Designing a minibinder against the phosphatase SixA

The target is SixA from Jeotgalibaca, a phosphatase that removes phosphate from phosphohistidine. Its sequence is: MKGELLLIRHGKAGSAEPNKNDFYRPLTEKGRAEFTTFLQTIQSQIATEGLEVWTSPLTRAKQTAALFTTELELPTYAEKVFLADGNLEACLNALKMKPNFRVACVGHEPFMSMWVHELTGVRTPFHKGAMMRIVFDGADVKLDWKQSPKS

The binder is a helical minibinder of 93 residues, which starts as: EDEDEDEDEDEESEEERRERRRRKRELLKEFIKAVKEFLEKSKNNREIRKAIAEMTYFFLAYYRTGDDPDDLLEDLRFFKAFMSRELERLRQQ

Predicted structure:
Amino acid sequence: MKGELLLIRHGKAGSAEPNKNDFYRPLTEKGRAEFTTFLQTIQSQIATEGLEVWTSPLTRAKQTAALFTTELELPTYAEKVFLADGNLEACLNALKMKPNFRVACVGHEPFMSMWVHELTGVRTPFHKGAMMRIVFDGADVKLDWKQSPKS
Amino acid sequence: EDEDEDEDEDEESEEERRERRRRKRELLKEFIKAVKEFLEKSKNNREIRKAIAEMTYFFLAYYRTGDDPDDLLEDLRFFKAFMSRELERLRQQ
Repeated sequence: MKGELLLIRHGKAGSAEPNKNDFYRPLTEKGRAEFTTFLQTIQSQIATEGLEVWTSPLTRAKQTAALFTTELELPTYAEKVFLADGNLEACLNALKMKPNFRVACVGHEPFMSMWVHELTGVRTPFHKGAMMRIVFDGADVKLDWKQSPKS
Repeated sequence: EDEDEDEDEDEESEEERRERRRRKRELLKEFIKAVKEFLEKSKNNREIRKAIAEMTYFFLAYYRTGDDPDDLLEDLRFFKAFMSRELERLRQQ
């Protein structure tokens, strides 16, 4: 496999309510603003040529992906169930179908941290809205950088 | 000249801080209970016990950083769902 993978934890979402379907819980106004400002700050570090955006189908992840696509002037995003259920094998199989892939994935903890550790050996948690770039060069898979809205 | 108001974020009352800490402690107790149940059900399966250890590491890292209790609850729910699927997959083999 050869390519670039950006893993993104969705931005700050509203309060969880016991009697509401958590699938639809949205980003807060502050969460949207923080992620947007963050993107504007790091935009030059993101290569956008051929960049596809994949997201968990949960509302807060889709909203994060929509902000990402809007700020980077990308056409759209695609929903991938494996980002909601943490299926790394399914994600890797989808990436293998693309020569020299460049993909950004919006997902959830604890899966994002577990994926970084499984792929690169690095143990590092994601803050809300954080982004980590992983470079694949055959069997050599490395964490290239990580960035966080509040850091 | 109206002014406003950009002050809504930094004012957490002492009672709100107390409640946030209480909720975090309750979530930690629930997490520990879940870990104990999954360890018992794993029956020493090495891969499942490794997954429990990793998820415990990351949950405790978020707990210590002062993450919002709602985010910790979300992490706990995903943890439970993931482990339940892995244990069911193990039983079907």

The site on the target combines a basic, polar region around Arg9, His10, Arg25, Arg60 and His108 with a greasier surface formed by Pro110, Phe111, Met114 and Pro125. The binder meets it mainly through its second and third helices. Each mutant is made from the running best, initially the starting design, and compared with it. All structures and outcomes here are computed predictions, untested by experiment.

We begin with Phe58→Gln in the binder's second helix, where the ring lies against target Ser113, Met114, Arg123 and Pro125. What consequence does this mutation have for binding?

Prediction: Essentially none, and Phe58 stays. Glutamine touches only target Ser113 and hydrogen-bonds to it, while binder Tyr62 loses its own bond to that serine. The new bond may offset some of the lost packing.

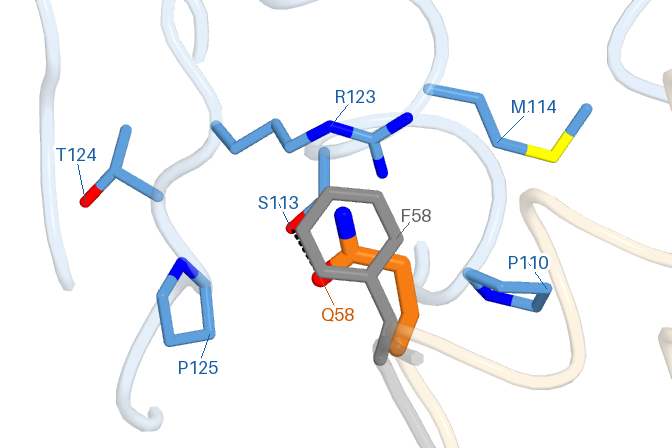
Phe58→Gln, with the old side chain gray, the new one orange, and target residues including Ser113, Met114, Arg123 and Pro125 blue. Throughout, dashed lines are the polar contacts of just the one model drawn; the text follows the consensus of the predictions, so the two can differ.

Binder Tyr62 rests on target Glu109 and Pro125 and hydrogen-bonds to Glu109, Ser113 and the Phe126 backbone. What happens to affinity when Tyr62→Glu is introduced?

Prediction: Affinity rises sharply, and this mutant becomes the running best. Glutamate trades those contacts for a salt bridge to target Arg9, and binder Asp71 gains one to the same arginine. Pairing that positive charge is apparently worth more than the tyrosine's contacts.

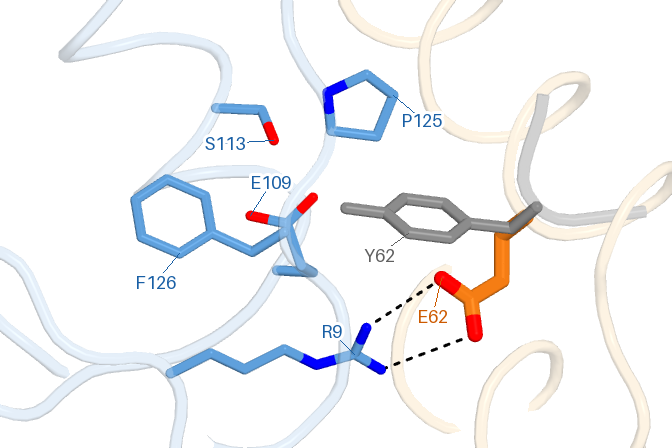
Tyr62→Glu with target Arg9, Glu109, Ser113, Pro125 and Phe126.

In the third helix, binder Asp71 now forms salt bridges with target Arg9 and Lys128. How does the Asp71→Lys mutant bind compared with the running best?

Prediction: It binds far more weakly. Its position on the target is too uncertain to assign contacts, but a positive side chain facing two positive partners probably turns attraction into repulsion.

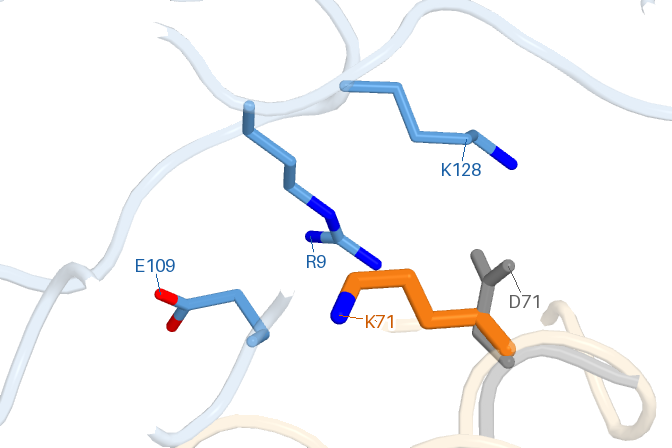
Asp71→Lys, laid onto the earlier design's pose, with target Arg9, Glu109 and Lys128.

Binder Ala61, in the second helix, sits against target Pro125. Does Ala61→Leu hurt binding?

Prediction: Yes, it hurts binding. Leucine still touches the proline, but binder Phe58 no longer does. Binder Glu62 also loses its bridge to target Arg9, and binder Asp71 its packing against target Lys128. The extra bulk seems to displace its neighbours.

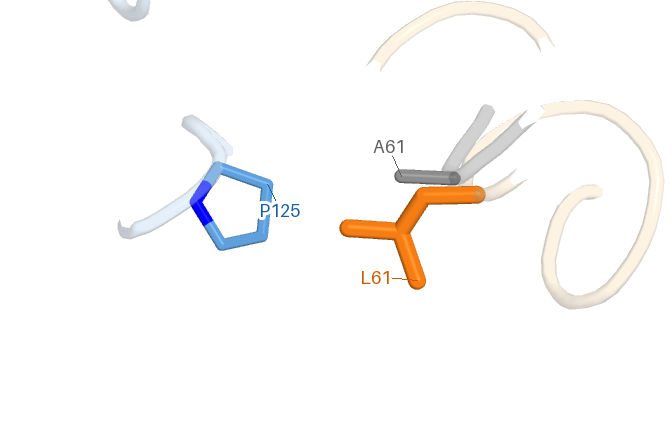
Ala61→Leu beside target Pro125.

Return to binder Glu62 and its salt bridge with target Arg9. What consequence does Glu62→Gln have for binding?

Prediction: Binding becomes weaker. Glutamine only grazes the arginine. Since it is similar in size but neutral, the comparison suggests that the charge itself matters here.

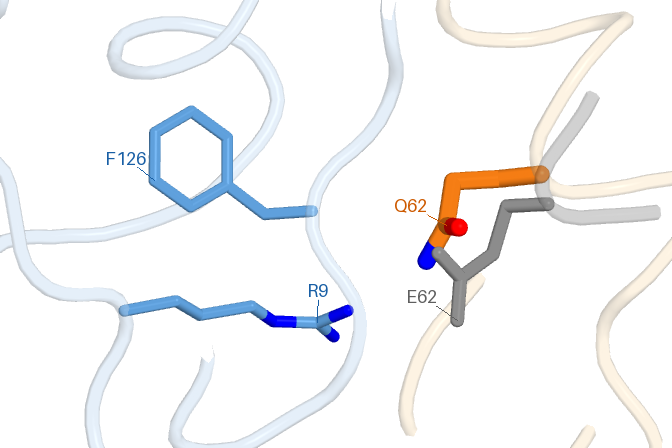
Glu62→Gln with target Arg9 and Phe126.

Binder Arg85, late in the third helix, lies against target Asp85 and hydrogen-bonds to its backbone. What happens to affinity with Arg85→Gln?

Prediction: Affinity falls steeply. Glutamine hardly reaches the aspartate, and binder Arg77 loses a hydrogen bond to the target's Glu17 backbone. Binder Glu74 also ceases to sit near the like-charged target Asp22, evidently too little compensation. Arginine's reach and charge probably anchor this end of the helix.

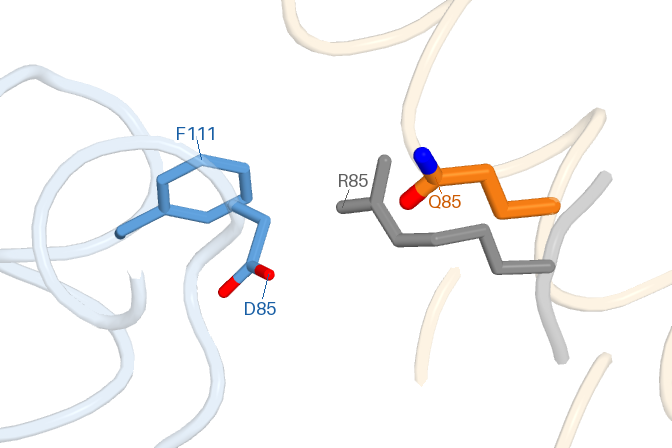
Arg85→Gln with target Asp85 and Phe111.

Binder Phe58 still spans target Ser113, Met114, Arg123 and Pro125. How does the Phe58→Leu mutant compare with the running best?

Prediction: It binds much more weakly. Leucine keeps target Ser113 and gains Pro110 but gives up the rest, while binder Glu54 gains packing on target His117. A branched side chain may neither cover the ring's footprint nor compensate with a hydrogen bond, as glutamine could.

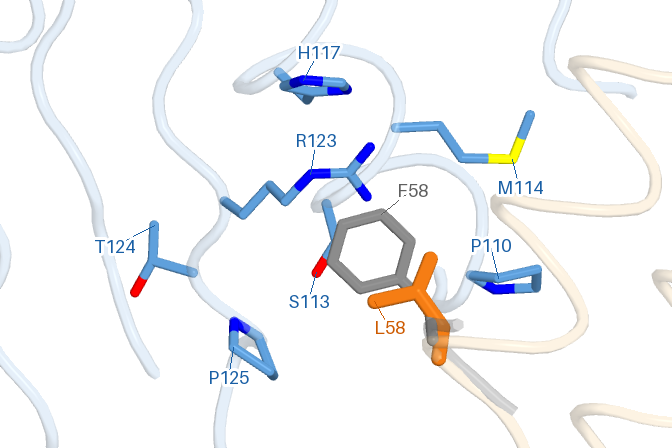
Phe58→Leu with target Pro110, Ser113, Met114, His117, Arg123 and Pro125.

Take the same ring, with the same partners, and add a hydroxyl. Does Phe58→Tyr hurt binding?

Prediction: Yes, badly. Tyrosine retains target Ser113 and Met114 but loses Arg123 and Pro125, and binder Arg77 loses its bond to the target's Glu17 backbone. Accommodating the hydroxyl may shift the rigid ring.

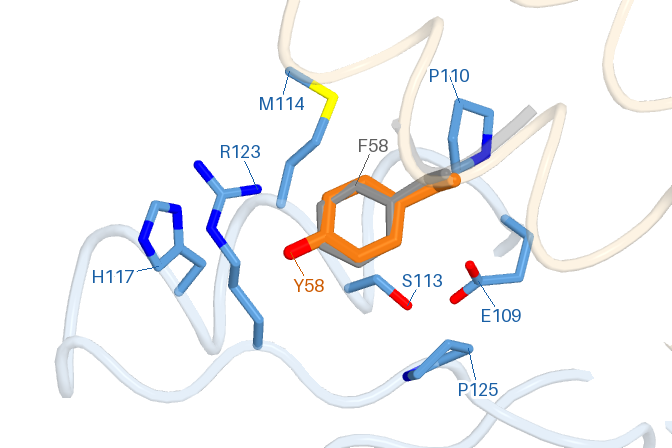
Phe58→Tyr with target Ser113, Met114, Arg123, Pro125 and their neighbours.

Binder Glu54, in the second helix, hydrogen-bonds to target His117 and pairs with target Arg123. What consequence does Glu54→Pro have?

Prediction: Binding becomes weaker. Proline makes no lasting contact, binder Met55 leaves target Pro110, and binder Phe58 leaves target Pro125. Besides removing the polar links, proline probably distorts the helix, since it lacks a backbone amide hydrogen.

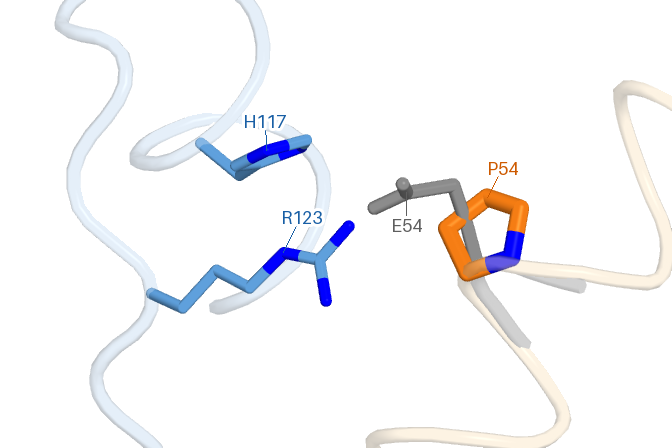
Edit Glu54→Pro with target His117 and Arg123.

Binder Phe78, in the third helix, presses against target His108 and Phe111. What happens to affinity when Phe78→Leu is introduced?

Prediction: Affinity falls. Leucine touches the same residues, so the contacts alone do not explain the loss.

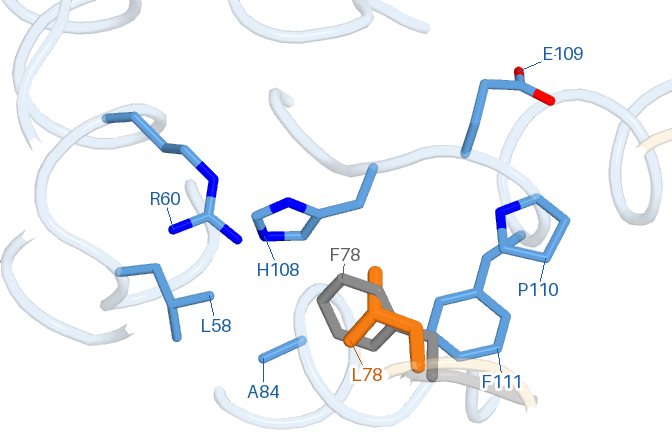
Phe78→Leu with target His108, Glu109, Pro110, Phe111 and their neighbours.

Stay with binder Phe78 against target His108 and Phe111. How does the Phe78→Thr mutant bind compared with the running best?

Prediction: It binds far more weakly. Threonine keeps target Phe111 but exchanges His108 for Pro110. It may give up the ring's surface without earning a hydrogen bond to the target, and branching next to the backbone suits helices poorly.

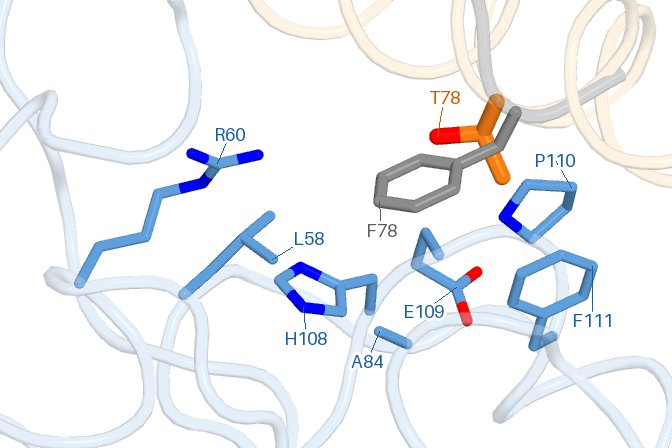
Phe78→Thr with target His108, Pro110, Phe111 and their neighbours.

Consider again binder Asp71, paired with target Arg9 and Lys128. Does Asp71→Pro hurt binding?

Prediction: Yes, severely. No reliable arrangement of the complex emerges. As with lysine, losing the negative charge is a likely cause, and proline may also disrupt the helix.

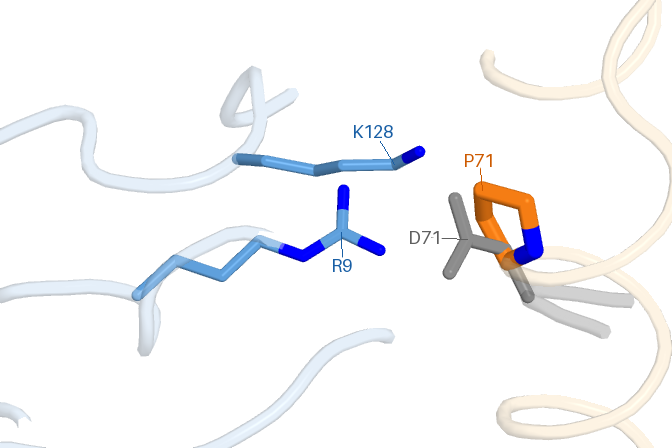
Asp71→Pro with target Arg9 and Lys128.

One turn along, binder Asp75 only brushes target Glu109 and Pro110 in the running best. What consequence does Asp75→Met have for binding?

Prediction: Binding becomes stronger, and Met75 joins Glu62 in the running best. Methionine settles against both target residues. A flexible, nonpolar chain plausibly fills this space better while removing a negative charge near the target's glutamate.

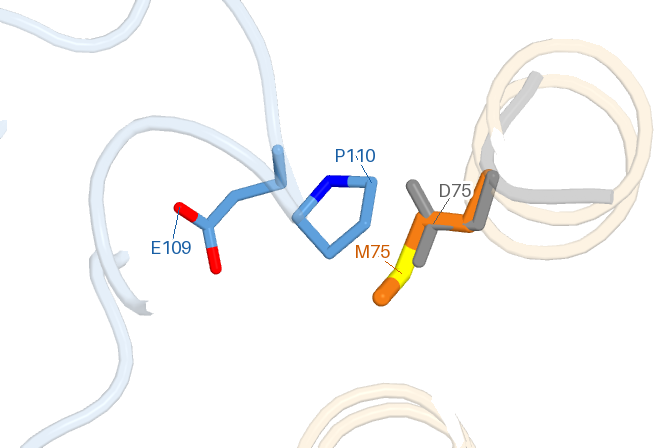
Asp75→Met with target Glu109 and Pro110.

In this design, binder Phe78 still contacts target His108 and Phe111. What happens to affinity with Phe78→Asn?

Prediction: Affinity rises, and Asn78 is carried forward. Asparagine keeps contact with target Phe111 and hydrogen-bonds to the Glu109 backbone. Binder Glu74 gains a hydrogen bond to target His108, although binder Lys50 loses a salt bridge to target Glu118. The backbone bond, which neither leucine nor threonine makes, may explain the gain, though those mutants also lack Met75.

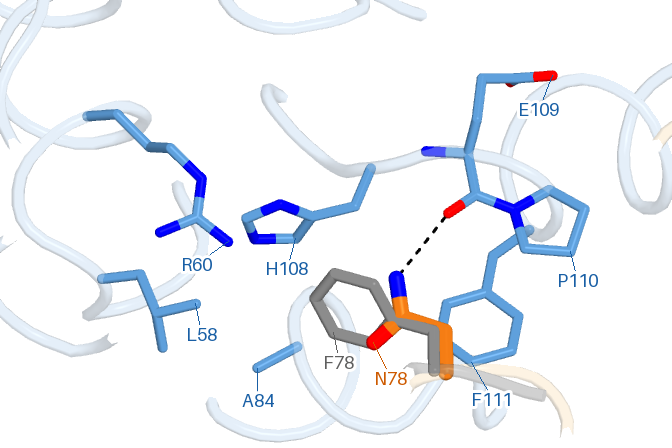
Phe78→Asn with target His108, Glu109, Phe111 and their neighbours.

Binder Met55, in the second helix, nestles against target Pro110, Phe111 and Met114. How does the Met55→Tyr mutant compare with the running best?

Prediction: It binds much more weakly. Tyrosine keeps the same partners and binder Phe58 gains contact with target Pro110, but binder Arg77 loses a salt bridge to target Asp22. The stiff ring may shift the binder, though the contacts only partly explain so large a loss.

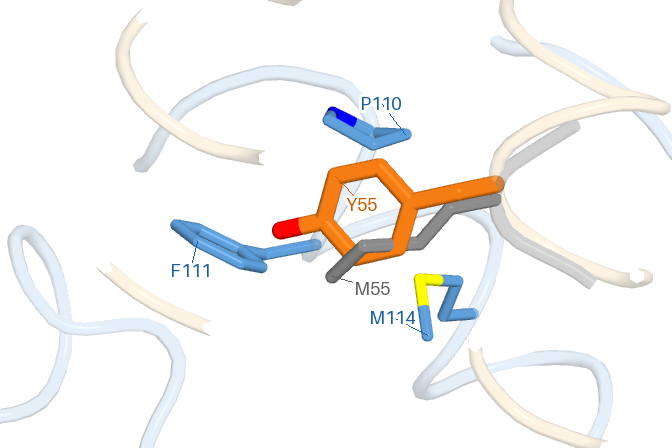
Met55→Tyr with target Pro110, Phe111 and Met114.

Binder Asp70, early in the third helix, touches target loop residues Ser15 and Ala16 and hydrogen-bonds to the latter's backbone. Does Asp70→Ser hurt binding?

Prediction: No, binding is essentially unchanged, and Asp70 stays. Serine preserves both the packing and the bond, suggesting that charge is dispensable here.

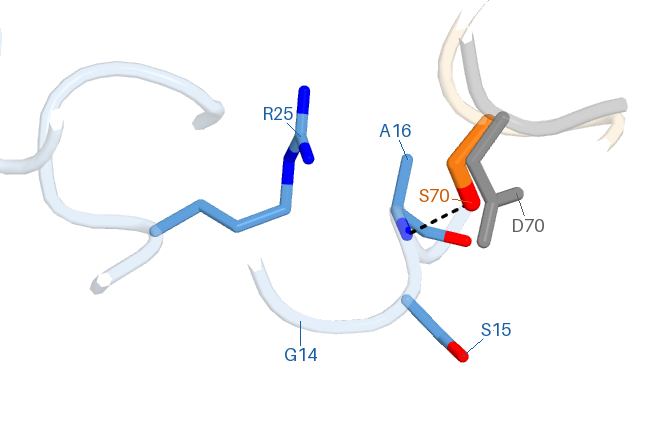
Asp70→Ser with target Gly14, Ser15, Ala16 and Arg25.

Binder Glu7 lies in a loop near the amino terminus, with no persistent contact with the target. What consequence does Glu7→Asp have?

Prediction: None to speak of, and Glu7 stays. Aspartate is equally unengaged, so shortening this side chain presumably leaves the interface alone.

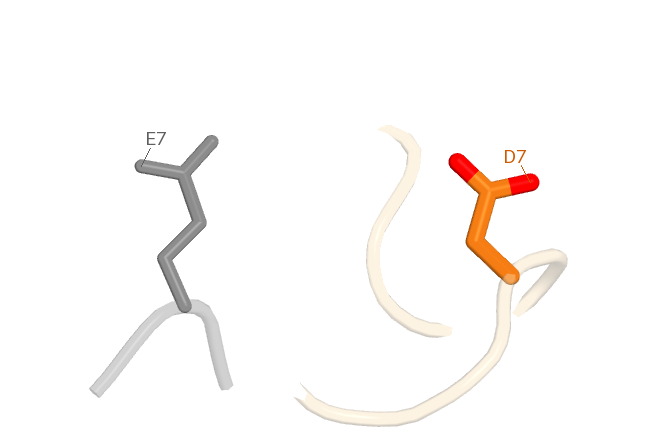
Glu7→Asp, with the old binder laid onto the new pose and no target residue near enough to draw.

The best design overall carries Tyr62→Glu + Asp75→Met + Phe78→Asn. It is predicted to bind far better than the starting design, with a confidently modelled interface. Its sequence is: EDEDEDEDEDEESEEERRERRRRKRELLKEFIKAVKEFLEKSKNNREIRKAIAEMTYFFLAEYRTGDDPDDLLEMLRNFKAFMSRELERLRQQ

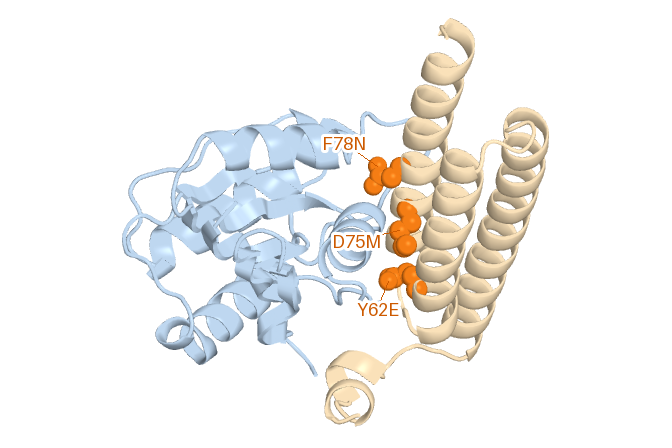
The final complex, with the target pale blue, the binder pale orange and the side chains that differ from the start as orange spheres.

So what does this target want? The predictions favor acidic side chains facing its basic region: binder Glu62 and Asp71 at target Arg9, with Asp71 also reaching target Lys128. Binder Glu74 pairs with target Arg25 and Arg60, though no mutant tests it. Toward the edges, they favor keeping binder Glu54 at target His117 and Arg123, and the long binder Arg85 at the backbone of target Asp85.

Across the greasier surface, the predictions favor flexible methionines at binder positions 55 and 75, a small alanine at 61, and phenylalanine at 58, where glutamine is comparable in the starting design. At binder position 78 they favor an asparagine that bonds to the target's backbone, while 70 accepts either aspartate or serine. They argue against removing the charge at binder positions 62, 71 or 85, adding bulk at 55 or 61, placing leucine or tyrosine at 58 or leucine or threonine at 78, and putting proline into the helices at 54 or 71.